# Side-chain replacements in a nanobody against ribosomal RNA small subunit methyltransferase G

The target was ribosomal RNA small subunit methyltransferase G from a gammaproteobacterium. The site combined a helical surface with neighbouring strands and loops near the C-terminus. All structures and binding outcomes were predicted in silico, and none was measured.

Target sequence: MRARTQEKLLSLGLSHAQCDVLDDYLSLVRRWNEACGLVSRRDVGRLEERHLLDSMSFLSMLDGRPRLLDIGSGGGFPGMVLALGCPEMDVVLVERSQKKARFLQQVVYELGIARVEVVAQDIRSYEPENLFGTVTARAVTNPINAWSLARPFLNRGGRFLLQTSKPISNPLDDSELCETRPGIVGWISAFEPKNPA

Starting nanobody sequence: QVQLVESGGGLVQSGDSLRLSCTASGRTSGIFYMGWYRQAPGKRRELVADINYFGNTYYADSVKGRFTISRDNTKDTVYLQMNSLKPEDTAVYYCNAQTLLPGTKYWGKGTQVTVSS

Predicted complex (target, then binder):
């Protein structure tokens, strides 16, 4: 991990141990990327500035909620970064790609991550026993569809955190728009259901 | 605990410029977002502009192209450059800061901006 990036994370309140495990995770992303297509070739050289630091925007919006679902986790951004930033939070990573899901499972194994479950399924087939306080999604351009996918998984007072390429200024159907904040690549909007699932 | 102190407000004419500043003091480590909200009489507080630790910005549509937010992390200070001011920009402007973990929000006491026609 670059010294400049580590200084930023420490200044933001992450521990030295958390920075070390995040560096190990990024090393695994770099190693597996050619085989699994976790990020683009251009992005593999900028994992710290784009993917890691962008996930910090999600981290600021968790508000102490104990249980998170990350939809379409890919290489683990933001879901894996959030898990490593909040090691006492339970995290489920749902990823339909078998190659990417195997990568995420390998990360959990190699880094000894106790509170992360990887589910190699389409989100529409996923049936958890318990709902979530937080649901996250990235790189979705249709907020209405993203909300429809996330809403069934939210408990009372839960939040859907959606990253988009354009800012969202209005609530989605049957939701409240709580806030919209800048990320590195776009904007992250928080939605709460008016009626629980 | 974080304290936020705003400065630079005042009375100006329509079309004028003002620059607001806000400095955080106390336990300022971990501040991720800094920003400006405003509240006009009889209206609810609204977000004007926001900037994260990395310099990424958000602007309300009503101020886009006229206002510029910037941040100096070494001084824990955020600035709002307000150009082409209009009477509808008249409000108390509040500084806001939010930490990364646990996401605690802090507010300044506000500074009055009055734009006469």
């Amino acid at each position: 991990m670059r010294a400049r990036t580590q200084e930023k994370l420490l200044s933001l309140g992450l521990s030295h141990a958390q920075c070390d495990v995040l560096d190990d995770y990024l090393s695994l992303v770099r190693r597996w990327n050619e085989a699994c297509g976790l990020v683009s070739r251009r992005d593999v050289g900028r994992l710290e500035e784009r993917h890691l630091l962008d996930s910090m925007s999600f981290l600021s919006m968790l508000d102490g909620r104990p249980r998170l679902l990350d939809i379409g986790s890919g290489g683990g951004f933001p879901g894996m970064v959030l898990a490593l930033g909040c090691p006492e939070m339970d995290v489920v990573l749902v990823e339909r790609s078998q190659k990417k899901a195997r990568f995420l499972q390998q990360v959990v194994y190699e880094l000894g991550i106790a509170r992360v479950e990887v589910v190699a399924q389409d989100i529409r087939s996923y049936e958890p026993e318990n709902l979530f306080g937080t649901v996250t999604a990235r790189a979705v351009t249709n907020p209405i569809n993203a909300w429809s996918l996330a809403r069934p998984f939210l408990n009372r007072g839960g939040r859907f955190l959606l990253q988009t390429s354009k800012p969202i200024s209005n609530p989605l159907d049957d939701s409240e728009l709580c806030e919209t904040r800048p990320g590195i690549v776009g904007w992250i909007s928080a939605f709460e259901p008016k009626n629980p699932a | 605990q974080v304290q936020l102190v705003e400065s630079g407000g005042g009375l100006v004419q329509s079309g004028d410029s003002l620059r607001l500043s806000c400095t955080a003091s106390g336990r300022t480590s971990g501040i991720f977002y800094m920003g400006w909200y405003r509240q006009a009489p009889g209206k609810r507080r609204e977000l004007v502009a926001d900037i994260n630790y990395f310099g990424n910005t958000y602007y309300a549509d009503s101020v886009k192209g006229r206002f510029t937010i910037s941040r100096d992390n070494t001084k824990d200070t955020v600035y709002l450059q307000m150009n082409s001011l209009k009477p509808e920009d008249t409000a108390v402007y509040y500084c806001n800061a939010q930490t990364l973990l646990p996401g605690t929000k802090y507010w300044g006491k506000g500074t009055q901006v009055t734009v006469s026609s």

Numbering ran sequentially along each chain rather than by an antibody scheme. In the starting design, which was the first lead, the nanobody's CDR1 and CDR3 lay against target helix residues including Leu12, Met56 and Ser60. CDR2 reached from target Lys8 across to the segment from Arg181 to Trp187.

## Gly30Pro/Asn52Gly

Gly30Pro/Asn52Gly was predicted to be a much weaker binder than the current lead. Gly30 in CDR1 had formed a backbone hydrogen bond with target Ser11, and Asn52 in CDR2 had bonded to the backbone of target Pro182. The variant could not be placed reliably on the target. Proline restricts the backbone and lacks an amide hydrogen, while glycine removes the side chain, so either could have been responsible.

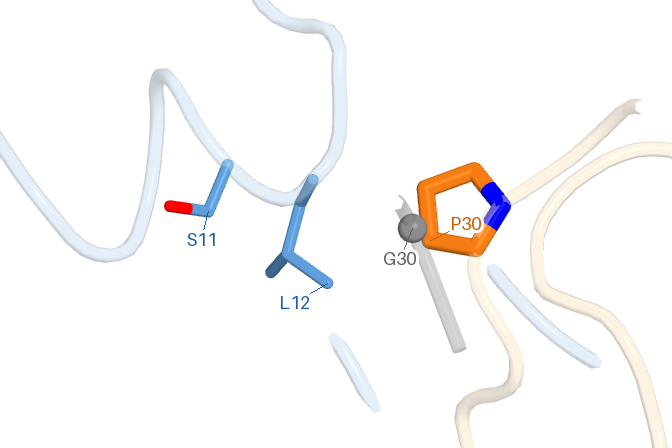
Gly30Pro near target Ser11 and Leu12, with the old side chain gray, the new one orange and target residues blue. Here and below, any dashes link polar atoms that lie close in one sampled model; the text counts only contacts that most of the models share.

## Phe54Tyr

Under Phe54Tyr, the modelled interface became far weaker. Phe54 in CDR2 had rested among target Lys8, Leu12, Leu53, Met56 and Ile184, and no dependable binding arrangement emerged with tyrosine. The added hydroxyl may have been too bulky or too polar for these largely hydrophobic surroundings.

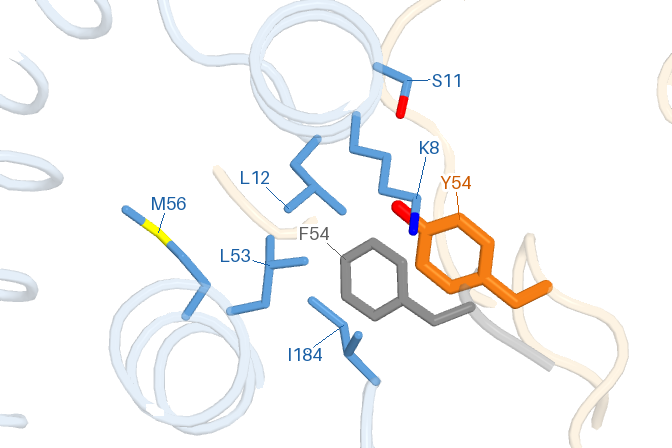
Phe54Tyr with target Lys8, Leu12, Leu53, Met56 and Ile184.

## Tyr58Ile/Gly103Ser

With Tyr58Ile/Gly103Ser, the nanobody was predicted to bind better. In CDR2, Ile58 kept the tyrosine's contacts with target Pro182 and Trp187 and exchanged Pro167 for Thr180 and Arg181. In CDR3, Gly103 had only grazed target Ser60, whereas Ser103 formed a hydrogen bond to its backbone. Either the compact hydrophobic side chain or the new bond could have supplied the gain. Both replacements were carried forward.

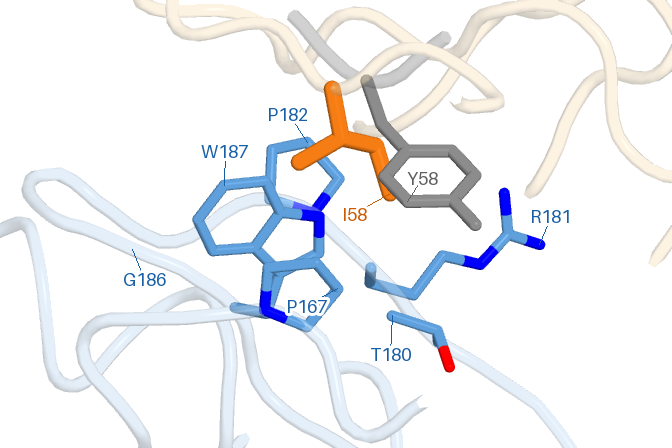
Tyr58Ile with target Pro167, Thr180, Arg181, Pro182 and Trp187.

## Gln98Val

When the nanobody carried Gln98Val, its predicted affinity rose. Gln98 in CDR3 had formed hydrogen bonds with target Arg181 and the Ser60 backbone, while valine simply lay against Ser60. Binder Ser103 gained a bond to the target Asp63 backbone, and binder Tyr33 switched its bond from target Ser60 to the Pro182 backbone. The smaller side chain may have let its neighbours settle more favourably, outweighing the lost bonds. This design became the current lead.

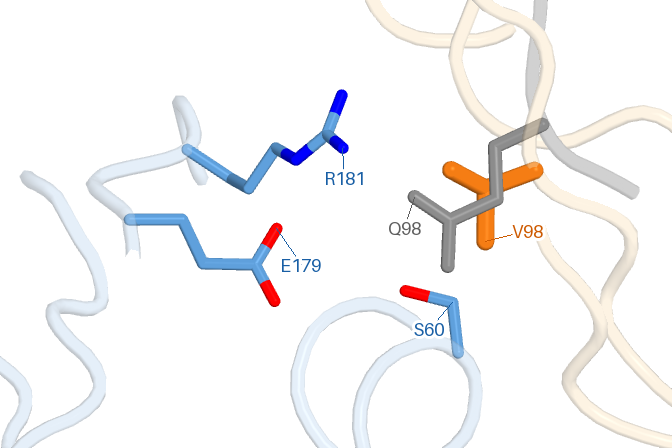
Gln98Val with target Ser60, Glu179 and Arg181.

## Phe32Asp/Asn52Ser

Phe32Asp/Asn52Ser yielded a binder predicted to grip the target far less firmly than the current lead. Phe32 in CDR1 had covered target Leu12, Met56, Ser57 and Ser60. Aspartate formed a hydrogen bond to Ser60 but no longer reached Met56 or Ser57, and binder Ser52 lost the bond to target Pro182. Placing a charge on a partly hydrophobic surface was a plausible cause, although the replacements were not separated.

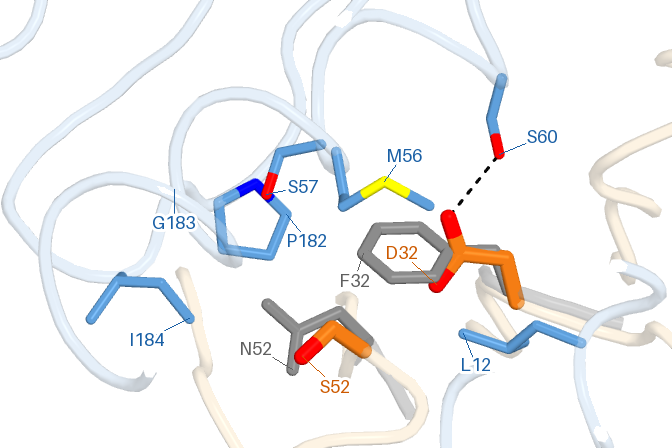
Phe32Asp/Asn52Ser with target Leu12, Met56, Ser57, Ser60 and Pro182.

## Phe32Asp/Asn52Phe

As a variant of the current lead, Phe32Asp/Asn52Phe was a far weaker binder in the prediction. Its position on the target was too uncertain for contacts to be read. The failure of both Asp32 designs cast suspicion on losing the CDR1 ring, but a bulky Phe52 could also have crowded the target near Pro182.

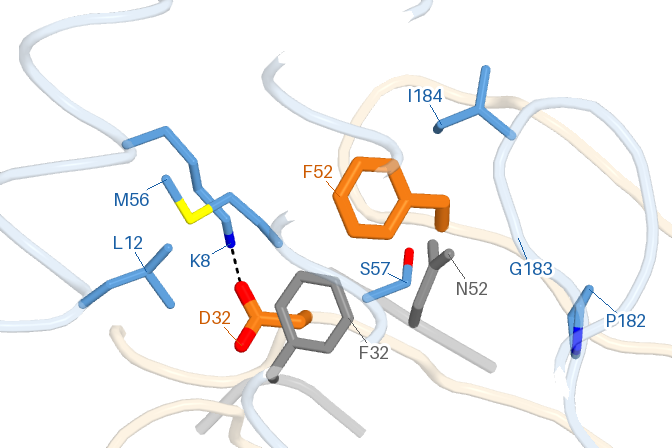
Phe32Asp/Asn52Phe with target Leu12, Met56, Ser57, Pro182 and Gly183.

## Ser103Thr

Ser103Thr made the predicted interface much weaker. Ser103 had bonded to the backbones of target Ser60 and Asp63, whereas threonine bonded to that of Leu59. Binder Phe32 and Val98 lost contact with target Ser60, and binder Leu100 with target Met56. The extra methyl group probably disturbed a close fit, with effects extending beyond CDR3.

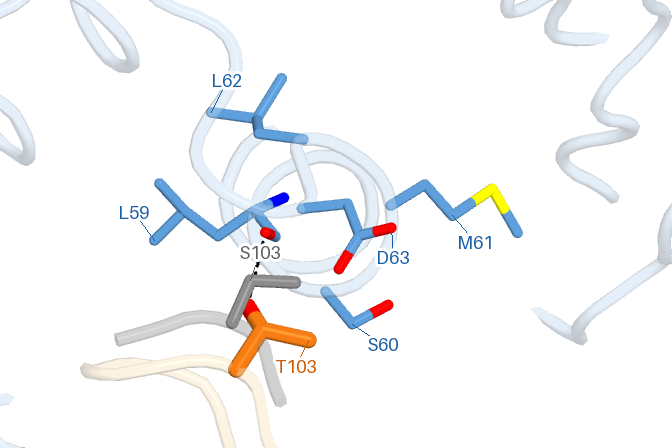
Ser103Thr with target Leu59, Ser60 and Asp63.

## Asn52Leu

As for Asn52Leu, the nanobody was expected to bind about as well as before. Leucine gave up the hydrogen bond to target Pro182 and lay against Gly183, while binder Asn56 gained a bond to the Gly183 backbone. The original bond therefore appeared replaceable, which made its loss alone an unlikely explanation for the earlier designs altered at this position. Asn52 was retained.

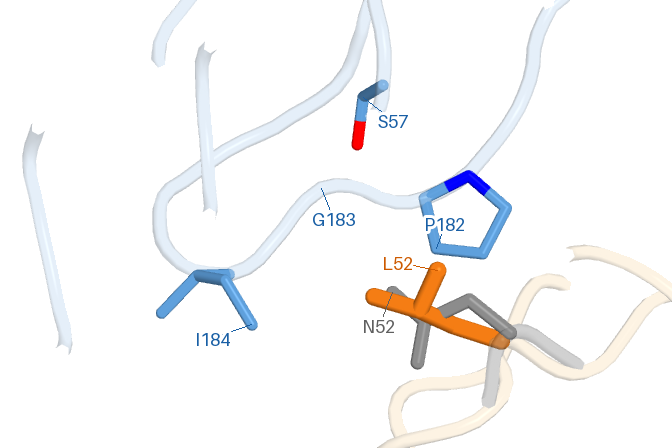
Asn52Leu with target Pro182, Gly183 and Ile184.

## Phe54Glu/Ile58Val

With Phe54Glu/Ile58Val in place, computed affinity fell. Glu54 still touched target Lys8, Leu53 and Ile184 and added a salt bridge to Lys8, while the shorter Val58 lost target Thr180. The salt bridge may not have repaid the cost of putting a carboxylate beside hydrophobic residues, though reduced contact at binder position 58 could also have contributed.

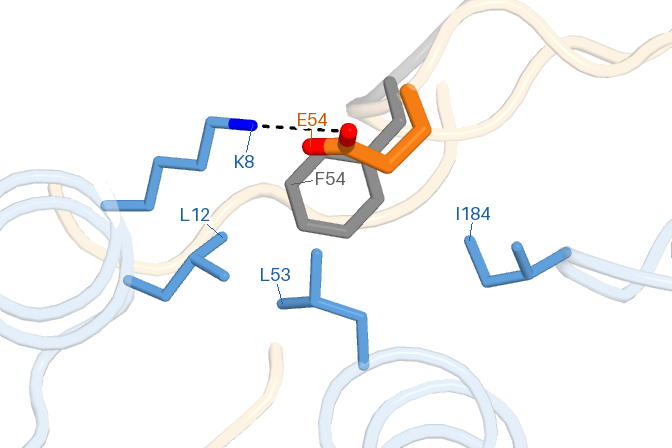
Phe54Glu with target Lys8, Leu12, Leu53 and Ile184.

## Ile58Leu

Ile58Leu gave a binder predicted to hold the target about as firmly as the current lead. Leucine preserved the contacts with target Thr180, Pro182 and Trp187 and also reached Pro167. This surface seemed to accept either branching pattern in an aliphatic side chain of this size. Ile58 stayed.

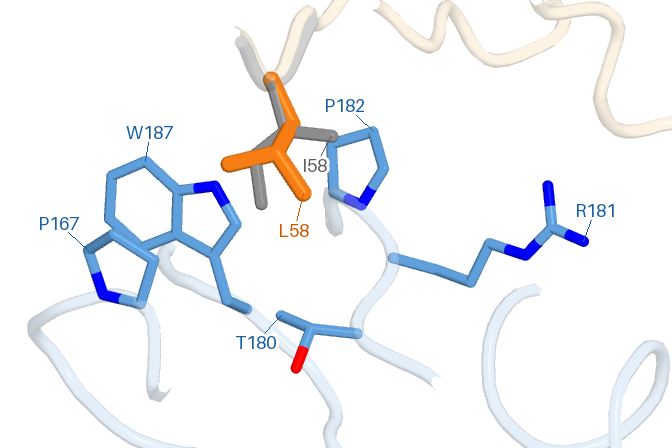
Ile58Leu with target Pro167, Thr180, Pro182 and Trp187.

## Ser29Asp/Leu101Met

Ser29Asp/Leu101Met was predicted to be about as effective a binder as the current lead. In CDR1, Asp29 only brushed target Ser11, as serine had. In CDR3, Met101 kept the hydrophobic contacts with target Leu14 and Leu59 and extended to Gly13. A marginal contact and a conservative exchange plausibly left little to change, and neither replacement was kept.

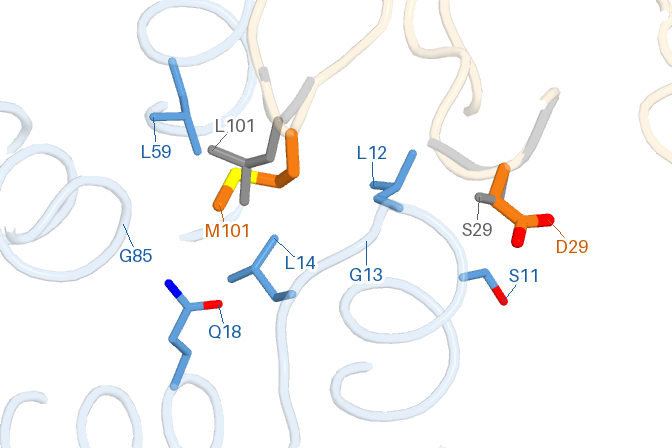
Ser29Asp/Leu101Met with target Ser11, Gly13, Leu14 and Leu59.

## Tyr33Phe

Under Tyr33Phe, the computed interface became stronger. Removing the hydroxyl from this CDR1 ring cost a hydrogen bond to the target Pro182 backbone, but the ring kept its contacts with Ser60, Arg181 and Pro182 and added Ser57 and Met61. Binder Tyr37, in the framework, gained a hydrogen bond to target Arg181. The ring apparently seated better between the helix and the strand without its hydroxyl. This design became the current lead.

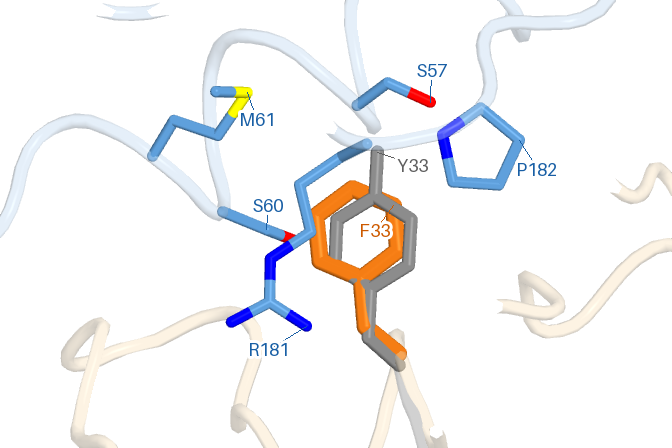
Tyr33Phe with target Ser57, Ser60, Met61, Arg181 and Pro182.

## Asp50Glu

With Asp50Glu, the nanobody was predicted to bind far worse. Both acids at this CDR2 position formed a salt bridge with target Arg181 and touched Pro182. With glutamate, however, binder Tyr37 lost its bond to Arg181, binder Phe33 lost target Met61, and binder Lys105 lay close to the similarly charged Arg181. The longer side chain probably shifted the arginine and upset the surrounding contacts.

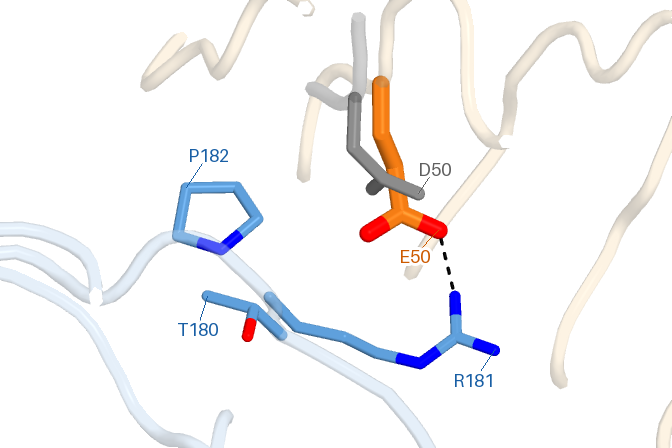
Asp50Glu with target Thr180, Arg181 and Pro182.

## Phe54Val/Thr99Ile

When the nanobody carried Phe54Val/Thr99Ile, its expected affinity dropped. Val54 touched only target Ile184, losing Lys8 and Leu53. In CDR3, Thr99 had scarcely reached target Ser60, and isoleucine made no lasting contact. Binder Phe32 and Phe33 also lost some of their contact with the target helix. Valine was probably too small to fill the space left by the ring, although an indirect effect of Ile99 could not be excluded.

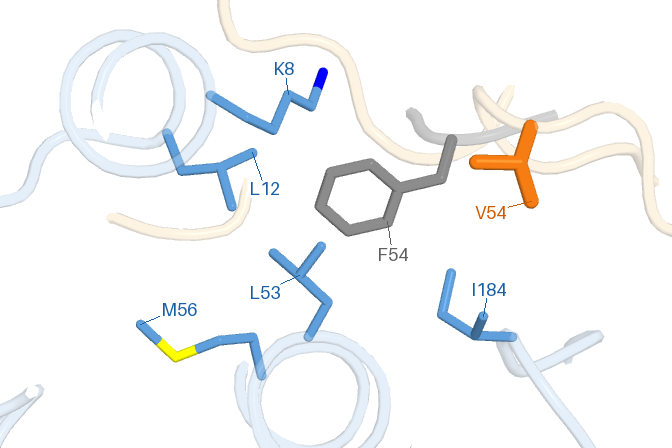
Phe54Val with target Lys8, Leu53 and Ile184.

## Phe32Tyr/Phe33Tyr

Phe32Tyr/Phe33Tyr yielded a binder whose predicted grip roughly matched that of the current lead. Tyr32 kept the ring's contacts and added a hydrogen bond to target Ser57. Tyr33 regained its bond to target Pro182 but lost Ser57 and Met61. Since phenylalanine had been favoured at binder position 33, a benefit from Tyr32 may have offset the reversal, but Tyr32 was not examined alone. The pair was not adopted.

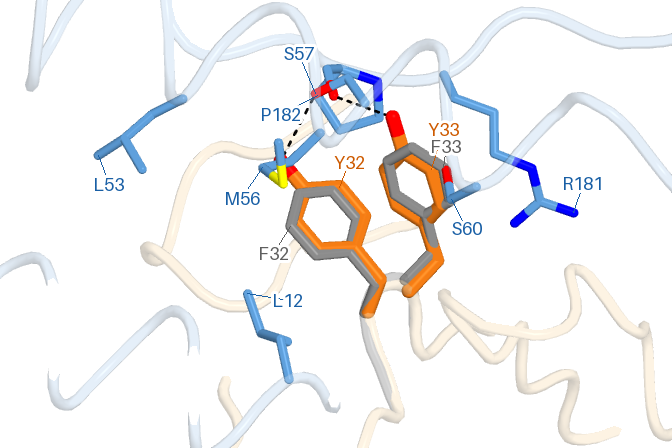
Phe32Tyr/Phe33Tyr with target Leu12, Met56, Ser57, Ser60, Arg181 and Pro182.

## Tyr53Phe

As a variant of the current lead, Tyr53Phe was an about equally effective binder in the prediction. Either ring at this CDR2 position lay against target Lys8 and Leu12, suggesting that the hydroxyl contributed little. Tyr53 was retained.

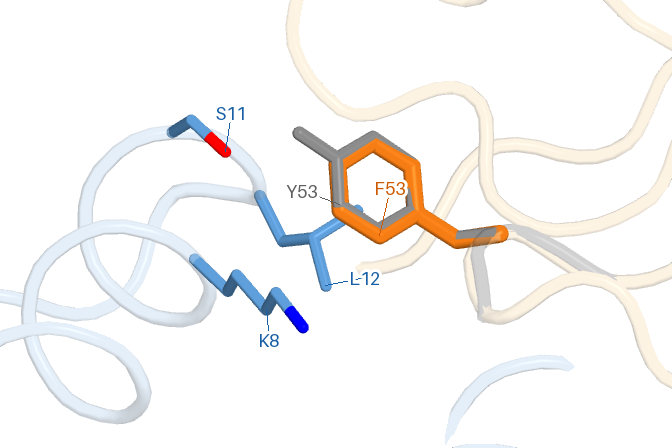
Tyr53Phe with target Lys8, Ser11 and Leu12.

## Leu101Ile

Leu101Ile left the modelled interface neither clearly stronger nor weaker. Isoleucine met target Leu14 and Leu59 just as leucine had. Together with the Met101 design, this suggested that the patch accepted hydrophobic side chains of several shapes. Leu101 stayed.

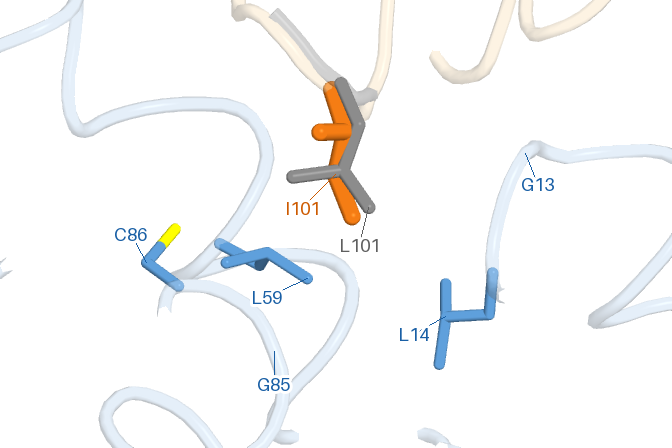
Leu101Ile with target Gly13, Leu14 and Leu59.

## The final design and what the target favoured

The best design overall carried Tyr33Phe/Tyr58Ile/Gln98Val/Gly103Ser. It was predicted to bind far better than the starting nanobody, and its interface was modelled with confidence.

Final nanobody sequence: QVQLVESGGGLVQSGDSLRLSCTASGRTSGIFFMGWYRQAPGKRRELVADINYFGNTIYADSVKGRFTISRDNTKDTVYLQMNSLKPEDTAVYYCNAVTLLPSTKYWGKGTQVTVSS

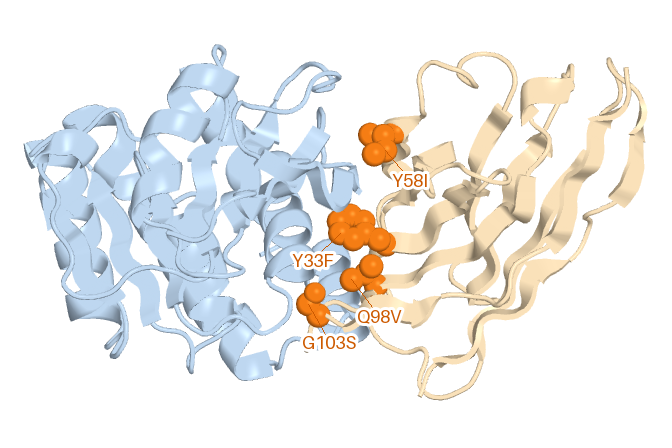
The whole final complex, with the target pale blue, the binder pale orange and side chains that differ from the start as orange spheres.

On the helical surface, the predictions favoured hydrophobic coverage. An aromatic ring at binder position 32 and leucine at 100 covered target Leu12, Met56 and Ser60. Phenylalanine was preferred at binder position 54, against target Lys8, Leu53 and Ile184. Binder position 53 accepted tyrosine or phenylalanine, and 101 accepted leucine, isoleucine or methionine.

Around target Arg181 and Pro182, the predictions favoured a short acid at binder position 50, phenylalanine at 33, and isoleucine or leucine at 58, with asparagine or leucine at 52. In CDR3 they favoured valine over glutamine at 98, and serine at 103 for bonding to the backbones of target Ser60 and Asp63.

The clearest changes to avoid were small enlargements at closely fitted binder positions: Phe54Tyr, Asp50Glu and Ser103Thr. Asp32, Glu54, Val54 and Pro30 also appeared in designs predicted to bind worse, though only alongside other replacements. Overall, the predictions favoured side chains of fitting size and shape, even at the cost of an individual hydrogen bond.